# Fitting a nanobody to a Streptomyces peptidase inhibitor

This site on a Streptomyces peptidase inhibitor mixes charged side chains, aromatic rings and glycine-containing loops. A binder must cover the nonpolar surface while replacing the hydrogen bonds that buried polar groups once made with water. The structures and effects described here are computed predictions, and real binding may differ.

Target: MRTRAAIGAAAAAAFATVLVNAPGAAAEADPPGCGKEYFCAYSGENQTGQLVLKTKGNWSGSVAFRSAFNNGVRFPGADHVNVTYTVEGGTETACLHYNPGPGAYKANAVPGTRVVKVVWRGEC

Starting nanobody: EVQLVESGGGLVQAGGSLRLSCVASGITIDNRQMAWYRQPPGNERDWVATIYETVGEYADSVKGRFTVSRDNAKNTLYLQMNSLEPEDTATYYCWDHDGRIWGQGTLVTVSS

Backbone model:
Amino acid sequence: MRTRAAIGAAAAAAFATVLVNAPGAAAEADPPGCGKEYFCAYSGENQTGQLVLKTKGNWSGSVAFRSAFNNGVRFPGADHVNVTYTVEGGTETACLHYNPGPGAYKANAVPGTRVVKVVWRGEC
Amino acid sequence: EVQLVESGGGLVQAGGSLRLSCVASGITIDNRQMAWYRQPPGNERDWVATIYETVGEYADSVKGRFTVSRDNAKNTLYLQMNSLEPEDTATYYCWDHDGRIWGQGTLVTVSS
Repeated sequence: MRTRAAIGAAAAAAFATVLVNAPGAAAEADPPGCGKEYFCAYSGENQTGQLVLKTKGNWSGSVAFRSAFNNGVRFPGADHVNVTYTVEGGTETACLHYNPGPGAYKANAVPGTRVVKVVWRGEC
Repeated sequence: EVQLVESGGGLVQAGGSLRLSCVASGITIDNRQMAWYRQPPGNERDWVATIYETVGEYADSVKGRFTVSRDNAKNTLYLQMNSLEPEDTATYYCWDHDGRIWGQGTLVTVSS
């Protein structure tokens, strides 16, 4: 049985509340080291600490992280990102919208979370 | 240099079938995320299908009619298009996701 509350559930709720309420949102400024078209992960929450993953393409591996940001731009079919991550109790996948939304495009991870796969996709 | 070259487009009657090919050079397509897009006359480029590893995903408008596949030995991506409709008329493009490379396109015209 997979854990239910890893990166996707908690982070999506927090970001969805903030981002959904932003009328006609312009793209958020690039996080440190994460230019347009990149998915990035960081060692600290809220895109702080060290940049530990940066990719324009699909990726697999195992990297500890505390936050993620999809700085993708609109590109139908390949602008959202499935992020597969491991936590105690299992593996989960969350889908992040491109910046600036309207869906969640950034999230924090609980301690012990590792990203293992990043796959670009269309709409979540 | 990476190149993607599409072929197999043409004029076909509604209800007919076509198979498009995309031959890759400069990369090996095995296990890469590859996709088909199409651009109807006067419209934006639309996503059609994606293959990643062994799994294909499809736009709702083509599910059940189109199948994406690849032949790793020939380094070729395919799009099998069945039950074609006039709304499928478009230039079809092969796309290498990781390389961000487009093919030149092949025109499909579906007549009623």

Numbering runs sequentially along each chain, without an antibody scheme. Each design modifies the baseline, the best nanobody so far. Changed residues always belong to the binder, and the residues they contact to the target.

## Y52R and W95F

Y52 in CDR2 rests on target V119, and W95 in CDR3 covers target F75 and A78. This variant is predicted to be a worse binder than the baseline. It has no reliable placement, and either change could have cost nonpolar contact.

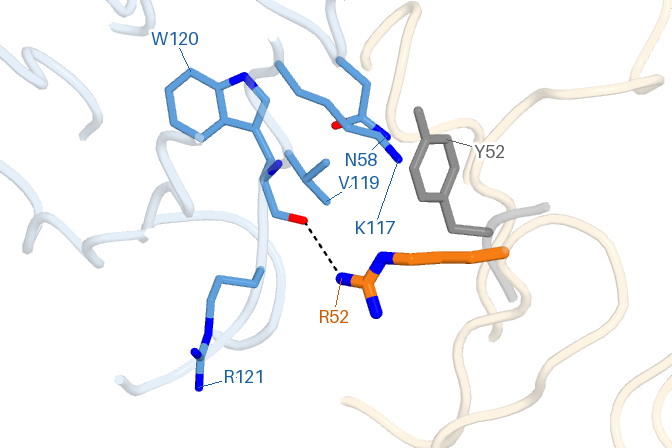
Y52R near target V119 and R121, with the old side chain gray, the new one orange and target residues blue. Throughout, dashed lines are the polar contacts of just the one model drawn; some don't hold up in repeat predictions, and the text doesn't count them.

## D98G and R100Y

In CDR3, D98 grazes target G57 and N58, while R100 forms a salt bridge with E37 and hydrogen-bonds to the K56 backbone. These changes seem to leave predicted affinity lower. The binding position becomes uncertain, perhaps because tyrosine cannot replace the charge or glycine loosens the loop.

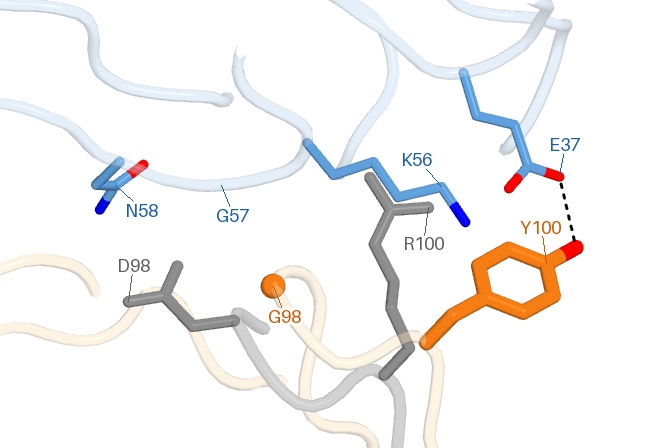
D98G and R100Y near target E37, K56, G57 and N58.

## T54D and R100K

T54 in CDR2 has no steady partner, whereas R100 holds target E37 and K56. Given both changes, the nanobody is expected to bind better, and this becomes the baseline. D54 also lacks a steady partner, and K100 only brushes K56, so the contacts do not explain the gain.

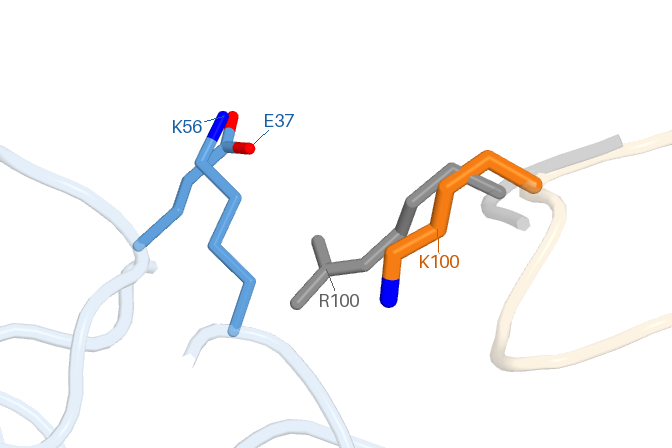
R100K beside target E37 and K56.

## Q33L

Q33 in CDR1 hydrogen-bonds to target N58 and the W120 backbone. With leucine, the modelled interaction gains greatly in strength, and the change is kept.

L33 nestles against target A78, W120 and R121, suggesting that nonpolar bulk suits this spot better than an amide. Elsewhere, binder N31 gains a backbone hydrogen bond to target N58, and binder T50 settles against target G77, hydrogen-bonding to its backbone. Binder W95 loses contact with target A78, as does binder H97 with target G57.

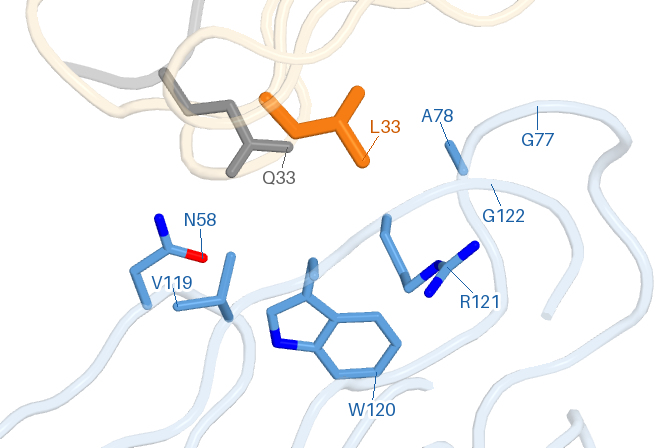
Q33L among target N58, A78, W120 and R121.

## R32I and E57Y

R32 in CDR1 just reaches target N58. E57 in CDR2 forms a salt bridge with R121 and lies against G122, hydrogen-bonding to its backbone. Next to the baseline, this variant is predicted to bind far worse. No dependable arrangement emerges. Tyrosine may crowd the site, or R32 may matter more than its light contact suggests.

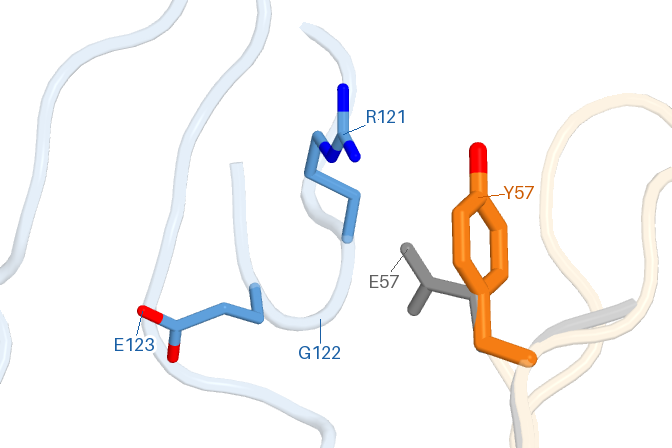
E57Y overlaid on the earlier pose, near target R121, G122 and E123.

## R32S and Y52D

R32 skims target N58, while Y52 now lies across V119 and R121 and hydrogen-bonds to R121. The variant is a far worse binder in the prediction. Its placement is unresolved. Aspartate probably cannot cover the surface that tyrosine did, although losing R32 may also contribute.

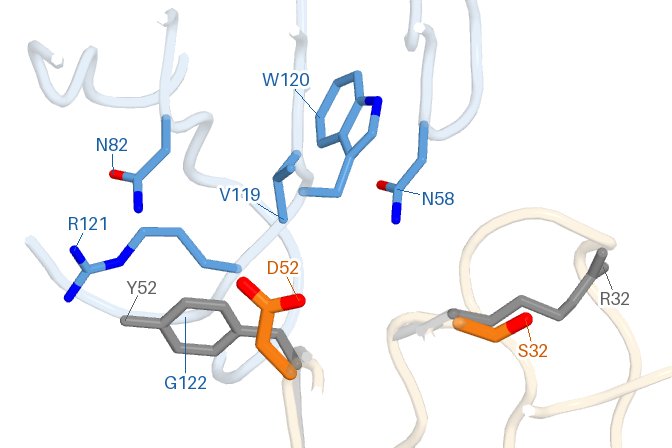
R32S and Y52D overlaid on the earlier pose, near target N58, V119 and R121.

## L33N

L33 sits against target A78, W120 and R121. Asparagine appears to lower the computed affinity. N33 still touches W120 and hydrogen-bonds to the G77 and W120 backbones, but no longer covers A78 or R121. As with glutamine, hydrogen bonds seem a poor trade for leucine's nonpolar fit.

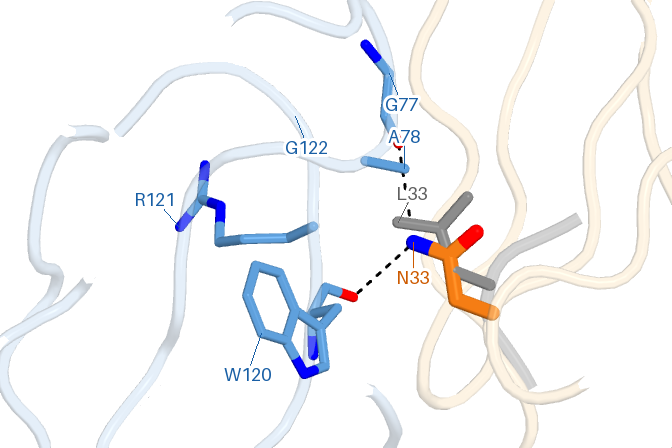
L33N near target G77, A78, W120 and R121.

## E57D and D98L

E57 engages target R121 and G122, while D98 now rests on G57 and hydrogen-bonds to the N58 backbone. With these changes, the nanobody is predicted to bind better, so both enter the baseline.

D57 gives up the salt bridge and only grazes target G122 and E123. L98 leans on target K56, and binder W95 regains target A78. Leucine against the hydrocarbon part of lysine may be the benefit, but neither change is tested alone.

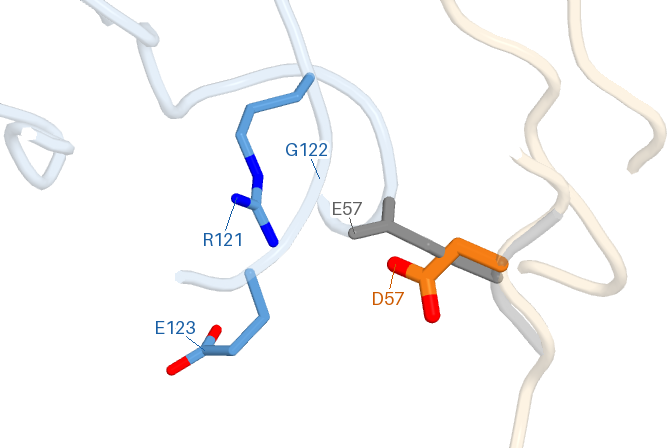
E57D beside target R121, G122 and E123.

## H97E and L98E

In CDR3, H97 lies against target W120 and L98 against K56. The predicted interaction loses much of its strength. The model cannot place this binder with confidence. Burying carboxylates where a ring and a nonpolar chain sat could be costly, even near a lysine.

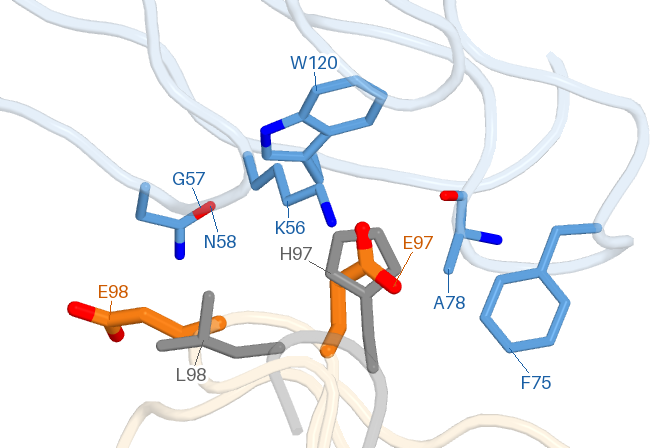
H97E and L98E near target K56, N58 and W120.

## Y52K and H97I

Y52 contacts target V119 and R121, and H97 contacts W120. Compared with the baseline, this variant is expected to bind far worse. It finds no convincing position. Both changes remove flat rings, and lysine may also repel target R121.

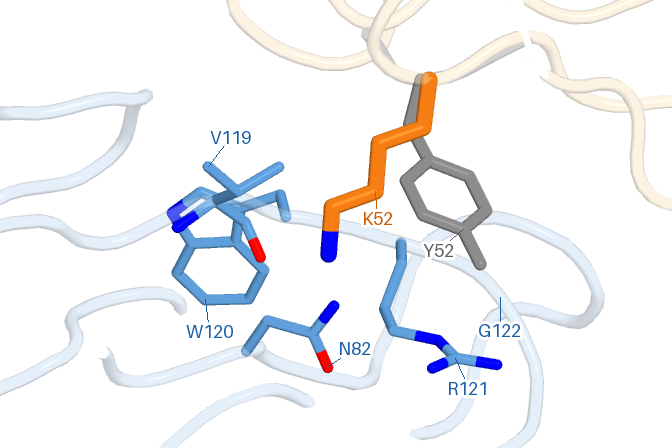
Y52K overlaid on the earlier pose, near target V119, W120 and R121.

## E53R and H97L

E53 in CDR2 forms a salt bridge with target K117 and touches V119, while H97 meets W120. The result is predicted to be a far worse binder.

The nanobody docks differently. R53 hydrogen-bonds to the backbones of target E37, K56 and A78 and rests on A78 and W120, while L97 has no steady partner. Reversing the charge facing K117 may disfavor the original orientation, as may losing the histidine.

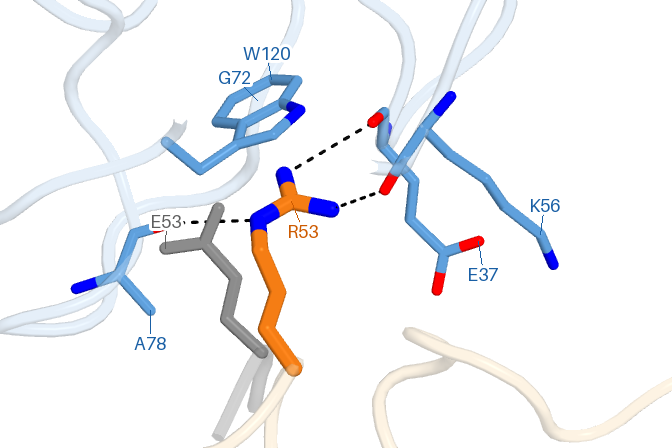
E53R near target E37, K56, A78 and W120, with the old binder overlaid on the new pose.

## N31L and L33I

N31 makes a backbone hydrogen bond to target N58, and L33 fits against A78, W120 and R121. Together, the changes seem to leave predicted affinity much lower. The docking is uncertain. Isoleucine branches closer to the backbone than leucine and may fit poorly, but N31L could equally be responsible.

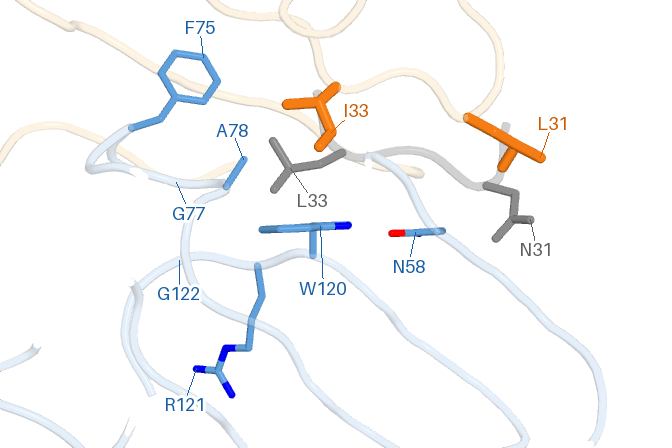
N31L and L33I near target N58, A78, W120 and R121.

## L33D and Y52D

L33 and Y52 both touch target R121, with L33 also covering A78 and W120, and Y52 covering V119. Given two aspartates, the nanobody is expected to bind far worse. No trustworthy complex emerges. Any attraction to R121 apparently fails to repay the lost nonpolar contact.

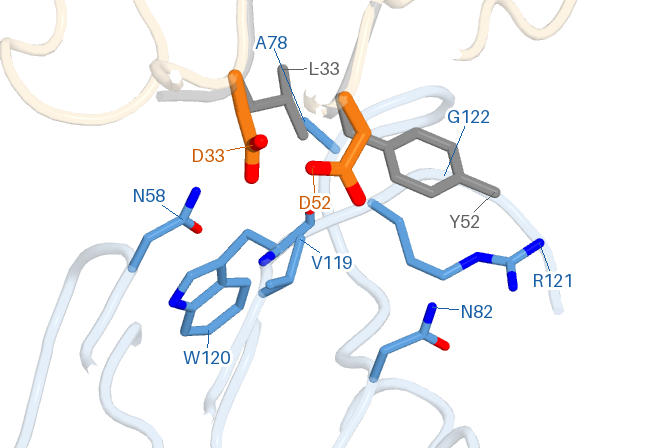
L33D and Y52D overlaid on the earlier pose, near target A78, V119, W120 and R121.

## Y52E and E53I

Y52 holds target V119 and R121, and E53 holds K117 and V119. The modelled interaction weakens sharply. Neither new residue keeps a steady contact, though binder H97 picks up target A78. Moving the acid one position along seems to leave CDR2 without its anchors.

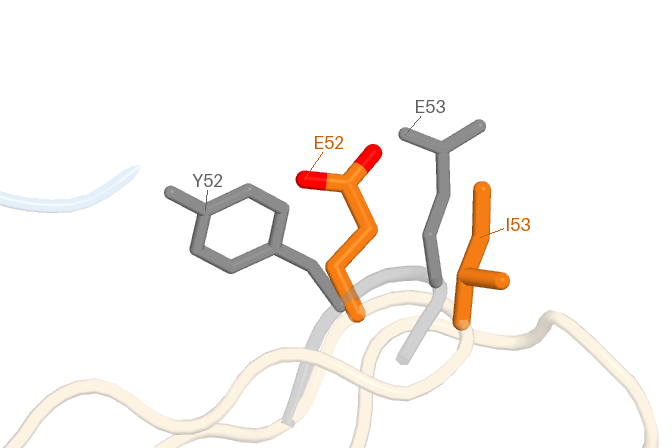
Y52E and E53I, with the old binder overlaid on the new pose and no target residue close enough to draw.

## Y52M

Y52 covers target V119 and R121 and hydrogen-bonds to the latter. Next to the baseline, the methionine variant binds worse in the prediction. M52 touches both residues but loses the hydrogen bond. Binder T50 also loses its snug fit with target G77, as does binder W95 with target A78. Nonpolar contact alone seems insufficient here.

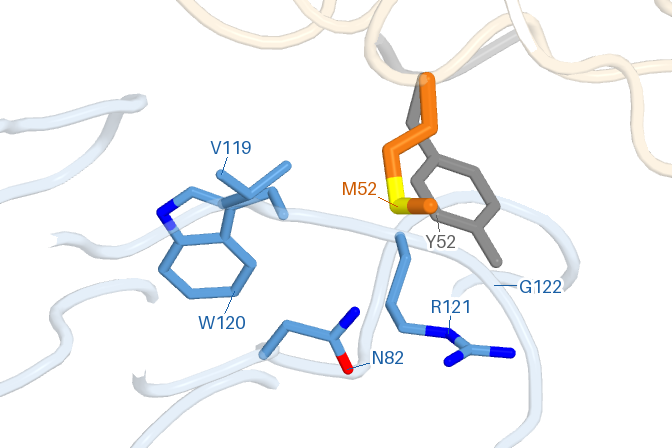
Y52M beside target V119 and R121.

## L33F and W95H

L33 contacts target A78, W120 and R121, while W95 spans F75 and A78. This variant is predicted to be a far worse binder. Its position remains in doubt. Phenylalanine may be too bulky, or histidine too small and polar to replace tryptophan.

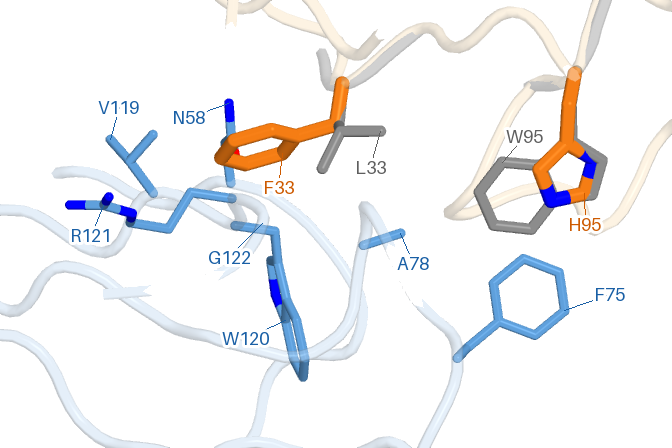
L33F and W95H overlaid on the earlier pose, near target F75, A78 and W120.

## Y52W

Y52 sets its ring against target V119 and R121, with a hydrogen bond to R121. Tryptophan appears to lower computed affinity greatly. The model offers no firm placement. Aromatic character is apparently not enough, perhaps because the larger ring cannot reproduce tyrosine's fit and hydrogen bond.

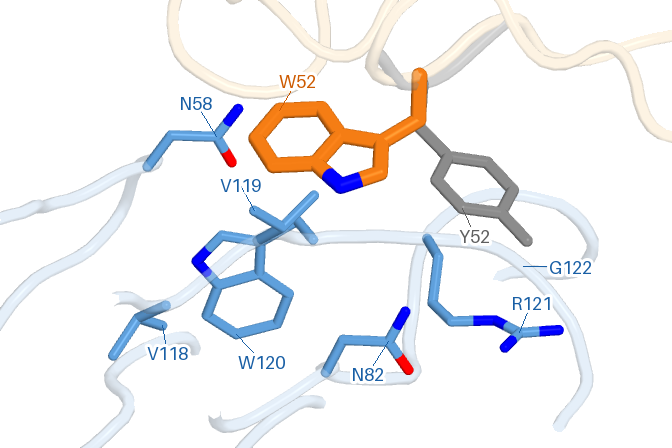
Y52W overlaid on the earlier pose, near target V119, W120 and R121.

## What this target wants from a binder

The best design carries Q33L, T54D, E57D, D98L and R100K. It is predicted to bind far better than the starting nanobody, with a confidently modelled interface.

Final nanobody: EVQLVESGGGLVQAGGSLRLSCVASGITIDNRLMAWYRQPPGNERDWVATIYEDVGDYADSVKGRFTVSRDNAKNTLYLQMNSLEPEDTATYYCWDHLGKIWGQGTLVTVSS

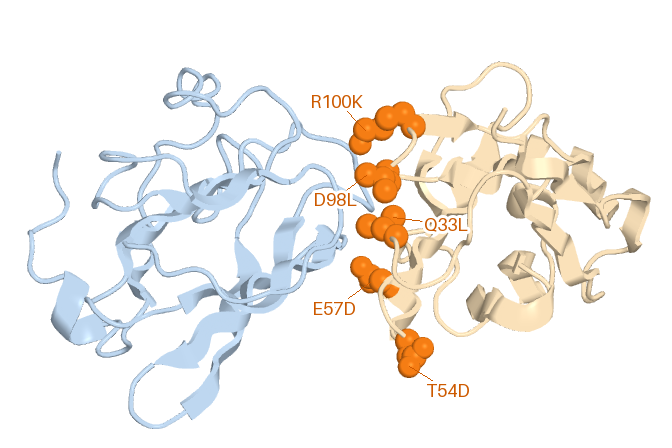
The final complex, with the target pale blue, the binder pale orange and the changed side chains as orange spheres.

The predictions favor leucine at binder position 33, against target A78, W120 and R121, over either amide. At 52 they favor tyrosine, which combines coverage of target V119 and R121 with a hydrogen bond. Single changes support both preferences.

The evidence elsewhere comes from paired changes or modelled contacts. It favors keeping the binder's rings: W95 on target F75 and A78, H97 on target W120, and framework Y37, W47 and W102 along target F75 to G77. Binder L98 adds nonpolar contact with target K56, while binder N31 and T50 supply hydrogen bonds involving backbone. Complementary charges complete the final model, with binder E53 paired to target K117 and binder K100 now paired to target E37.

The predictions argue against charged replacements at 33, 52 or 97, against giving up the acid at 53, and against assuming that a larger or similarly nonpolar side chain will fit. They favor close shape matching, even in a design that gives up some polar contacts.